# Fitting a minibinder to an XRE family transcriptional regulator

A lysine stood at the edge of our site, its long, charged side chain lying beside a patch of leucines. It belonged to the target, an XRE family transcriptional regulator, possibly represented here by a single domain.

The target sequence: MKILLKEIMYSKNLTVRQVSILTGVSHSTVSDICNGAMPHMDTLEKLAKGLNVRITDLFESPYK

The starting minibinder, 81 residues long: MSRRTRRRIEQLAELVADTGSPELTRMYARVARAARRGDRRRARRLARRLARRGAELGYANLFGAFLVAFDELLEEMEAEQ

Structure prediction before any mutation:
Amino acid sequence: MKILLKEIMYSKNLTVRQVSILTGVSHSTVSDICNGAMPHMDTLEKLAKGLNVRITDLFESPYK
Amino acid sequence: MSRRTRRRIEQLAELVADTGSPELTRMYARVARAARRGDRRRARRLARRLARRGAELGYANLFGAFLVAFDELLEEMEAEQ
Repeated sequence: MKILLKEIMYSKNLTVRQVSILTGVSHSTVSDICNGAMPHMDTLEKLAKGLNVRITDLFESPYK
Repeated sequence: MSRRTRRRIEQLAELVADTGSPELTRMYARVARAARRGDRRRARRLARRLARRGAELGYANLFGAFLVAFDELLEEMEAEQ
């Protein structure tokens, strides 16, 4: 499974700071995920909600 | 109004200020004032106007997300009453 947060931020032209403010996820947690950390599911929900995307847009998996 | 809600209003001000637009910053000040007064209808109307203007200035993705976040803030404020 691959997390696509960095790719989504690039396509939407959003900074780590903007994502943190929009999602309520800490700046360090957003940065860590962009650098390969695997988030918990509740973190993915916060990211999806704050970025106005589907949770399934945030990851690649053959089991979607 | 709770400390969390007040902090959130201020965080969203930082999001708008990050654009570097004095116009959008002034528009958000009006949004925030309406929210602090509990005028939910006016706050939402002004937030939509801000988001439309932000999109016109090239910040469509940012302000689309802003509007979702602000609607959630208003819902939280209503639930606190």

Nobody measured binding here; every structure and every outcome came from a computational prediction.

At the start, helix 1 of the binder laid L15 against target Q18, I21 and L22, while its E14 and D18 formed salt bridges with target R17. Helix 4 set N61, L62 and A65 against the target, and its E72 paired with target K49. Each variant was built from, and compared with, the best design so far, which we will call the reference.

## 1. Y59H+A65Y

We began with binder Y59, a loop residue with no steady target contact, and A65, which rested on target L22. Substituting histidine and tyrosine, respectively, gave a large predicted gain.

Y65 packed against target K12, L22 and L51, with hydrogen bonds to K12 and the L51 backbone, while H59 only grazed target N13. Elsewhere, the binder's G58 backbone gained a hydrogen bond to target N13, and its D18 settled against target R17. A ring covering leucines beyond alanine's reach was the likely benefit, though neither substitution was tested alone. Both entered the reference.

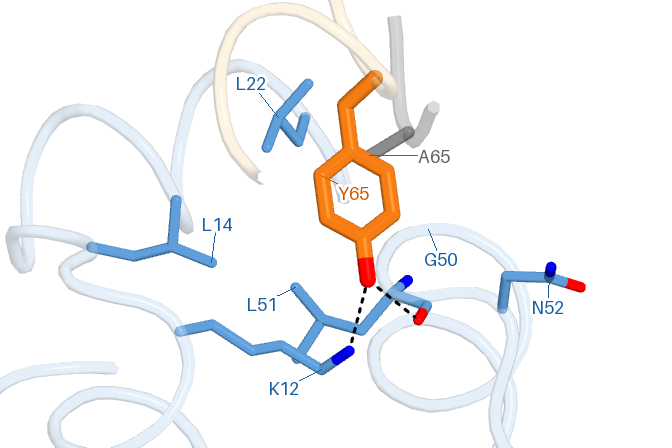
Binder A65Y, with the old side chain gray, the new one orange, and target residues including K12, L22 and L51 blue. Only one of the repeated predictions is pictured each time, with dashes for its possible hydrogen bonds; the description keeps to bonds found in a majority of the models.

## 2. N61D+L62F+Y65F

On helix 4, binder N61 had touched target K12, L62 had lain against target L14 and Q18, and Y65 had made the contacts we just met. Predicted affinity decreased sharply.

The model could not place this binder reliably, so we had no new contacts to read. Added charge, extra bulk or the missing hydroxyl might each have contributed. The reference stayed.

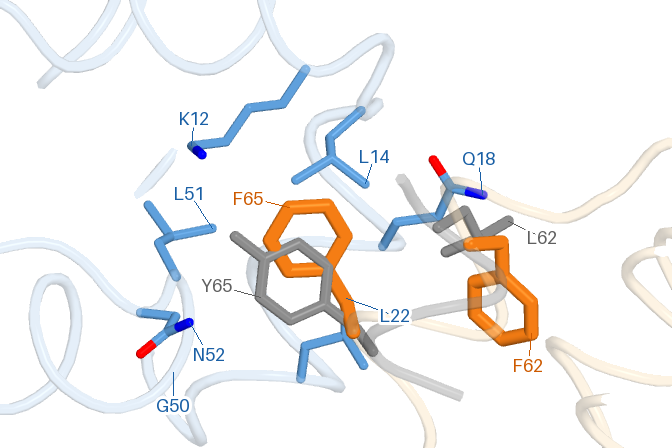
Binder Y65F and L62F near target K12, L14, Q18, L22 and L51.

## 3. E14Q

Here an acid became its amide. In the reference, binder E14 only brushed target R17 and I21. The variant underperformed badly in silico and was dropped.

No dependable complex emerged, and such light contacts did not explain the loss. One possibility was that negative charge near target R17 helped even without a steady salt bridge.

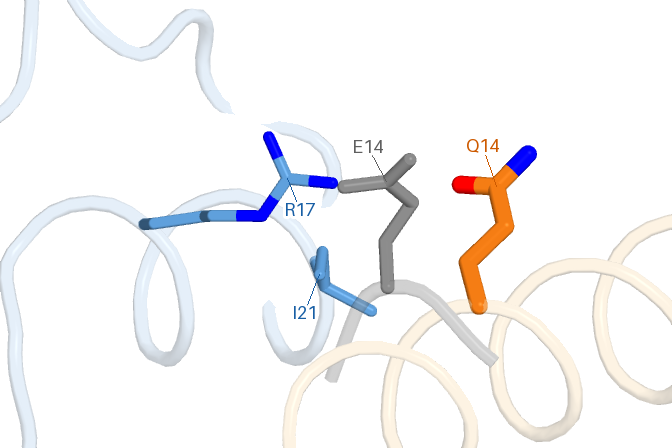
Binder E14Q beside target R17 and I21.

## 4. R8F+Q11F

Two phenylalanines went into helix 1, where binder R8 had hydrogen-bonded to the backbone of target I21 and Q11 had grazed the same residue. The result was a large predicted loss, leaving the reference unchanged.

The binder's placement became uncertain. Phenylalanine's side chain could not replace arginine's hydrogen bond, a plausible cost, although the ring at position 11 might also have interfered.

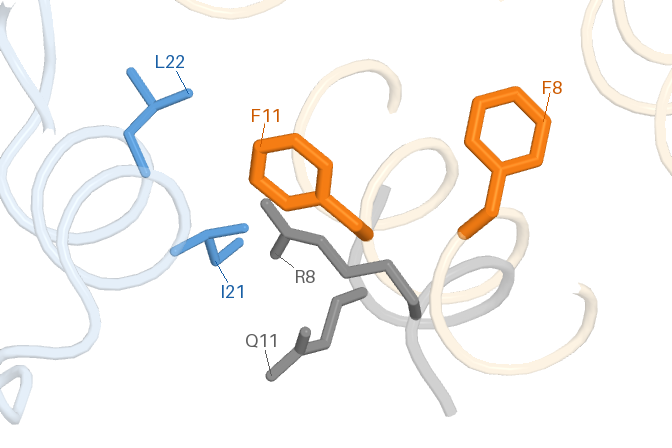
Binder Q11F and R8F laid onto the reference pose, with target I21 and L22.

## 5. D18N+L62Y

Binder D18 had a hydrogen bond to target T15, a salt bridge with target R17, and packing against R17 and Q18. Binder L62 sat on target L14 and Q18. With both substituted, the design was far inferior by the score and was set aside.

It had no reliable docking arrangement. Neutralizing the aspartate would have removed the salt bridge, and tyrosine may have been too large for leucine's place.

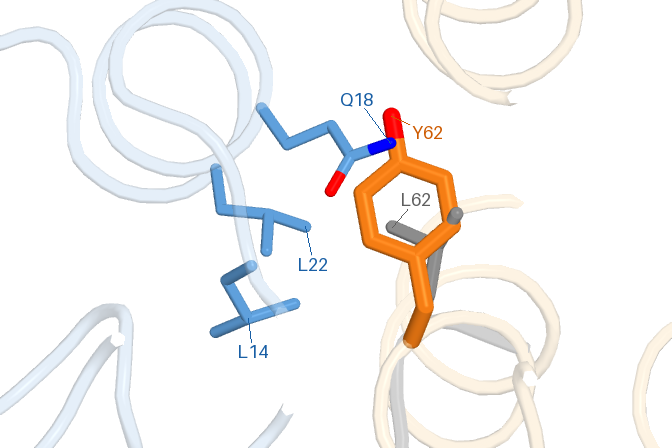
Binder L62Y overlaid on the reference pose, near target L14, Q18 and L22.

## 6. L15R

Binder L15, on helix 1, had nestled among target Q18, I21 and L22. With arginine there, predicted affinity fell steeply, so leucine stayed.

The prediction gave no trustworthy interface. Probably a positive charge was poorly suited to that largely hydrophobic surface, particularly with target R17 nearby.

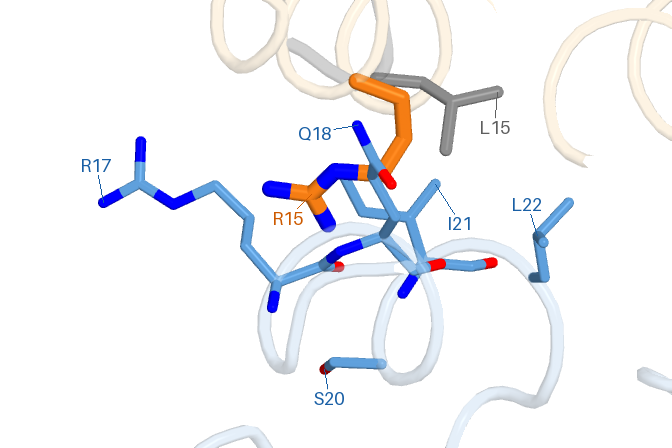
Binder L15R laid onto the reference pose, facing target R17, Q18, I21 and L22.

## 7. Q11I+L15M

Isoleucine replaced binder Q11, which had skimmed target I21, and methionine replaced L15 against target Q18, I21 and L22. The pair underperformed by a wide margin in silico and was not kept.

The model found no convincing fit. Both new side chains were hydrophobic and near hydrophobic target residues, so the earlier contacts offered no clear explanation.

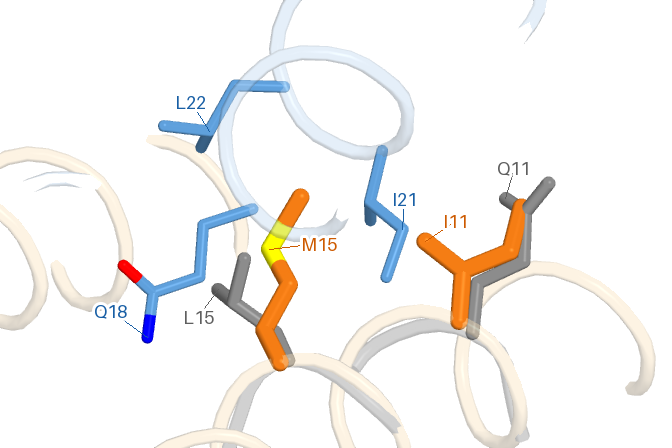
Binder L15M and Q11I superimposed on the reference pose, with target Q18, I21 and L22.

## 8. D18N+G58A

Binder D18 had engaged target T15, R17 and Q18, while G58, in a loop, had bonded through its backbone to target N13. A large predicted loss followed their substitution, and the reference held.

The bound arrangement was unresolved. Both variants carrying D18N had now lost, which cast suspicion on it, but alanine could also have disturbed a loop shape that glycine allowed.

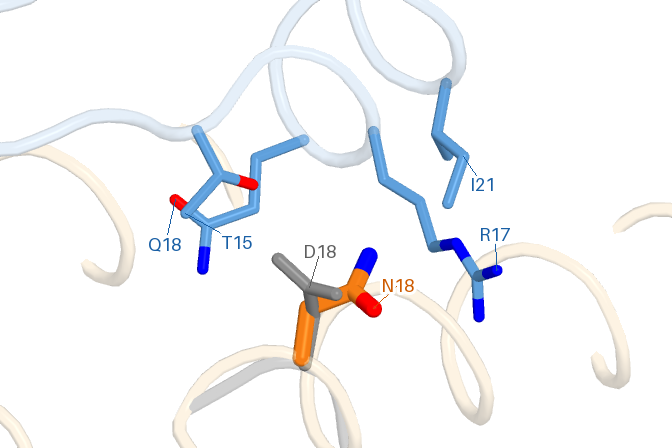
Binder D18N placed on the reference pose, beside target T15, R17 and Q18.

## 9. E14D+L15M+Y65F

Binder E14 had lightly touched target R17 and I21, and L15 had packed against target Q18, I21 and L22. Binder Y65 had covered target K12, L22 and L51, hydrogen-bonding at K12 and L51. Predicted affinity increased greatly, and all three substitutions were carried forward.

D14 kept the charge and the light contacts. M15 kept leucine's partners and added a backbone hydrogen bond to target Q18, while F65 retained the ring's packing without its hydrogen bonds. Flexible methionine may have let helix 1 settle better, but no substitution could take sole credit. Notably, L15M and Y65F had each appeared in a losing variant, so their company mattered.

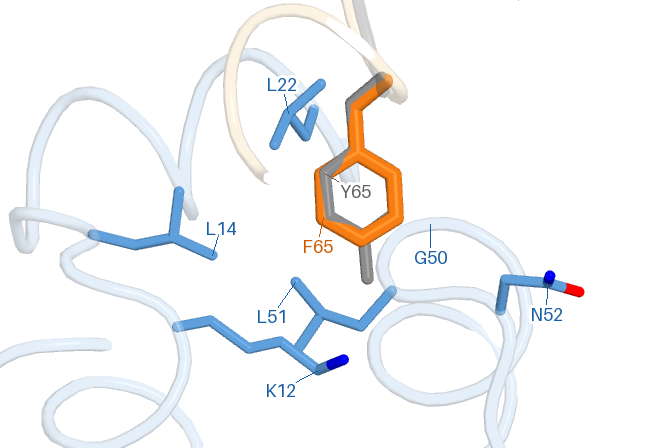
Binder Y65F among target K12, L14, L22 and L51.

## 10. F65Y

This substitution returned the hydroxyl to binder position 65, where phenylalanine had rested on target K12, L22 and L51. The variant outperformed the reference in silico and replaced it.

Y65 packed against target L22 and L51 and again hydrogen-bonded to target K12 and the L51 backbone. Here we had a clean comparison: only the hydroxyl differed, so those polar contacts at the rim of the leucine patch probably supplied the gain.

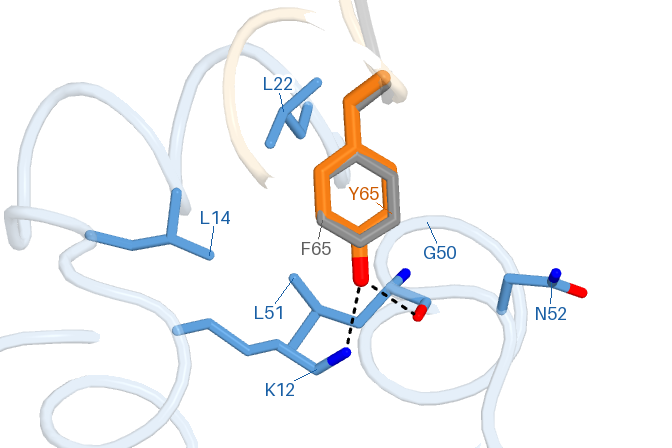
Binder F65Y with target K12, L22, G50 and L51.

## 11. D18Y+N61E

By now binder D18 hydrogen-bonded to target T15 and packed against T15, R17 and Q18, while binder N61 still leaned on target K12. Changing both proved far inferior by the score, and neither change was kept.

No new contacts could be assigned with confidence. Tyrosine may have crowded the aspartate's small polar niche, and any attraction between glutamate and the target lysine did not rescue the pair.

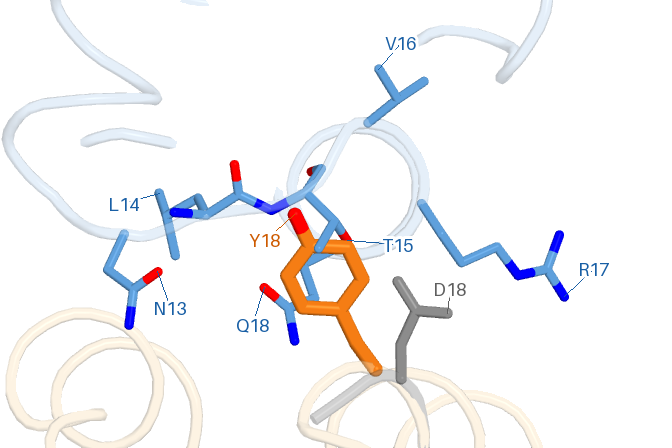
Binder D18Y laid onto the reference pose, near target T15, R17 and Q18.

## 12. D14L+M15F

Of these helix 1 neighbors, binder D14 had just brushed target I21, while M15 had lain across target Q18, I21 and L22. Their replacement brought a large predicted loss, and the reference stood.

The complex was poorly defined. Removing the acid echoed E14Q, and a rigid ring may have fitted badly where methionine could bend.

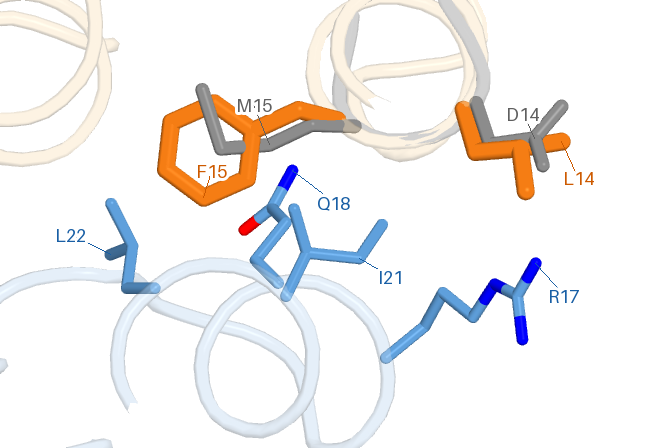
Binder M15F and D14L overlaid on the reference pose, with target R17, Q18, I21 and L22.

## 13. M15H

Histidine alone replaced binder M15, with its backbone bond to target Q18 and its packing on target Q18, I21 and L22. Predicted affinity dropped heavily, so methionine remained.

Again the model could not settle on an interface. Together with L15R, this suggested that polar side chains were a poor match for the target's isoleucine and leucine.

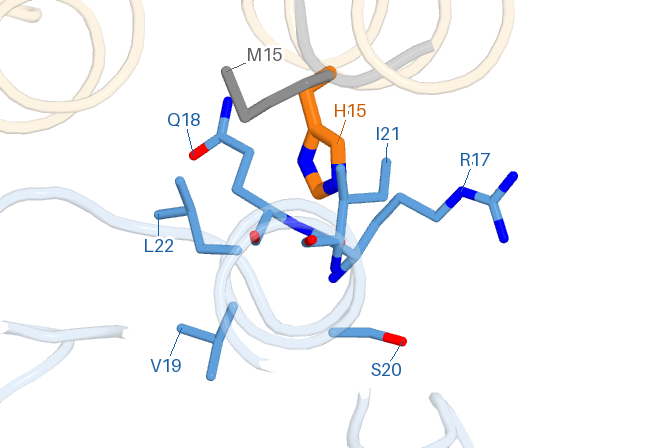
Binder M15H set on the reference pose, facing target Q18, I21 and L22.

## 14. L57R+N61G+Y65D

Binder L57, in helix 3, had made no lasting target contact. N61 had touched target K12, and Y65 had spanned target K12, L22 and L51. This variant greatly underperformed in silico and was discarded.

Without a credible pose, we could only infer why. Aspartate would have put a charge beside the leucines, glycine might have loosened helix 4, and the arginine's part was unknown.

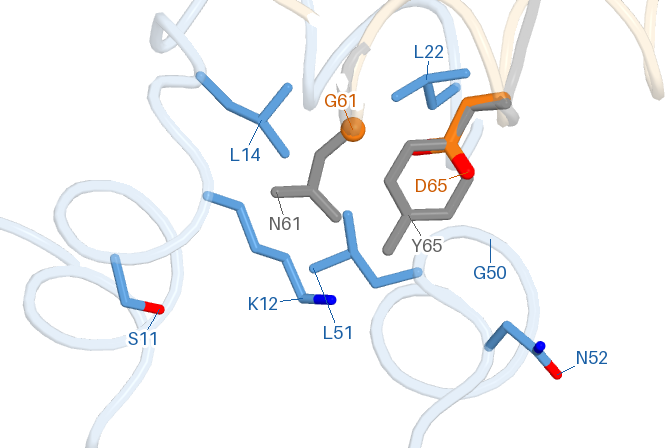
Binder Y65D and N61G laid onto the reference pose, near target S11, K12, L22 and L51.

## 15. Q11E+M15I+Y65D

Binder Q11 had grazed target I21, M15 had covered target Q18, I21 and L22, and Y65 had joined target K12 to the leucine patch. The predicted loss was large, and we kept the reference.

Docking was again uncertain. The recurring Y65D was a natural suspect, although isoleucine, branched close to the backbone, could also have spoiled the packing at position 15.

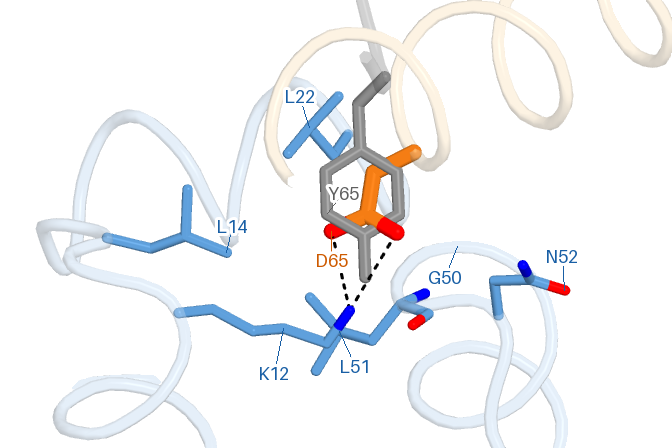
Binder Y65D beside target K12, L14, L22 and L51.

## 16. M15L+N61S+Y65M

Binder M15 had rested on target Q18, I21 and L22, and N61 on target K12. Binder Y65 had combined leucine packing with hydrogen bonds to target K12 and L51. The variant was inferior by the score, though not drastically, and was not adopted.

L15 preserved methionine's contacts, including the backbone hydrogen bond, and S61 still touched target K12. M65 packed against target L14, L22 and L51 but lacked tyrosine's hydrogen bonds. Their absence was a likely cost, consistent with variant 10, though not isolated here.

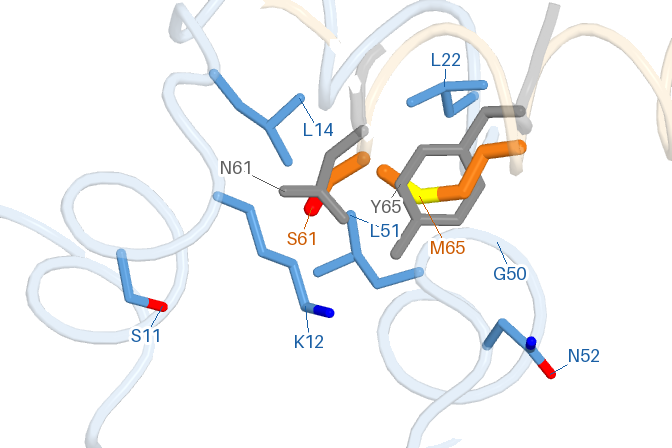
Binder Y65M and N61S with target K12, L14, L22 and L51.

## 17. D14S+D18L+N61L

Binder D14 had glanced off target I21, D18 had engaged target T15, R17 and Q18, and N61 had met target K12. Predicted affinity decreased steeply, and the reference was retained.

No reliable complex was obtained. Losing both acids near target R17, along with the hydrogen bond to target T15, was a plausible cause, but N61L could have contributed.

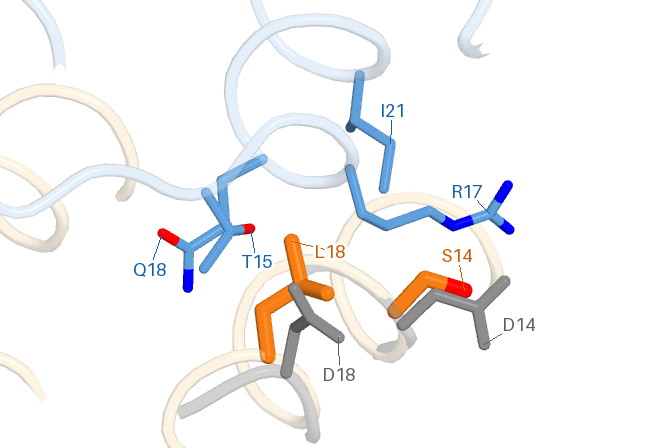
Binder D18L and D14S superimposed on the reference pose, with target T15, R17, Q18 and I21.

## What the predictions favored

The best design was variant 10, which differed from the start by E14D+L15M+Y59H+A65Y. It far outperformed the starting binder in silico, with a confidently modelled interface.

Its sequence: MSRRTRRRIEQLADMVADTGSPELTRMYARVARAARRGDRRRARRLARRLARRGAELGHANLFGYFLVAFDELLEEMEAEQ

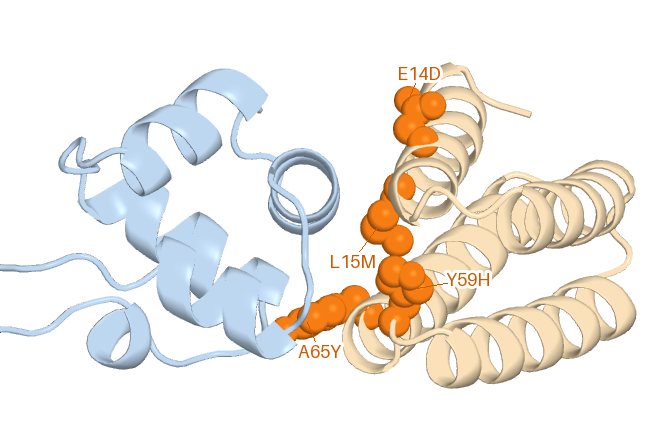
The whole final complex, with the target pale blue, the binder pale orange, and side chains that differ from the start as orange spheres.

So what did this target want? The predictions favored hydrophobic cover for its leucine patch, with polar contacts around the rim. At binder position 65 they preferred tyrosine, whose ring covered target L22 and L51 while its hydroxyl could reach target K12 and the L51 backbone. At binder position 15 they favored methionine or leucine against target Q18, I21 and L22.

Around those anchors, the best binder kept R8 bonded to the backbone of target I21, D18 to target T15, and the G58 backbone to target N13. Its N61 lay on target K12, and its L62 on target L14 and Q18. These positions were only ever changed in combination, so their individual needs remained less certain. An acid also appeared to be preferred at binder position 14, despite its faint contacts.

The clearest things to avoid, by prediction, were arginine or histidine at binder position 15 and glutamine at 14. With less certainty, the predictions also argued against aspartate at 65, aromatic rings at 62, and giving up the aspartate at 18.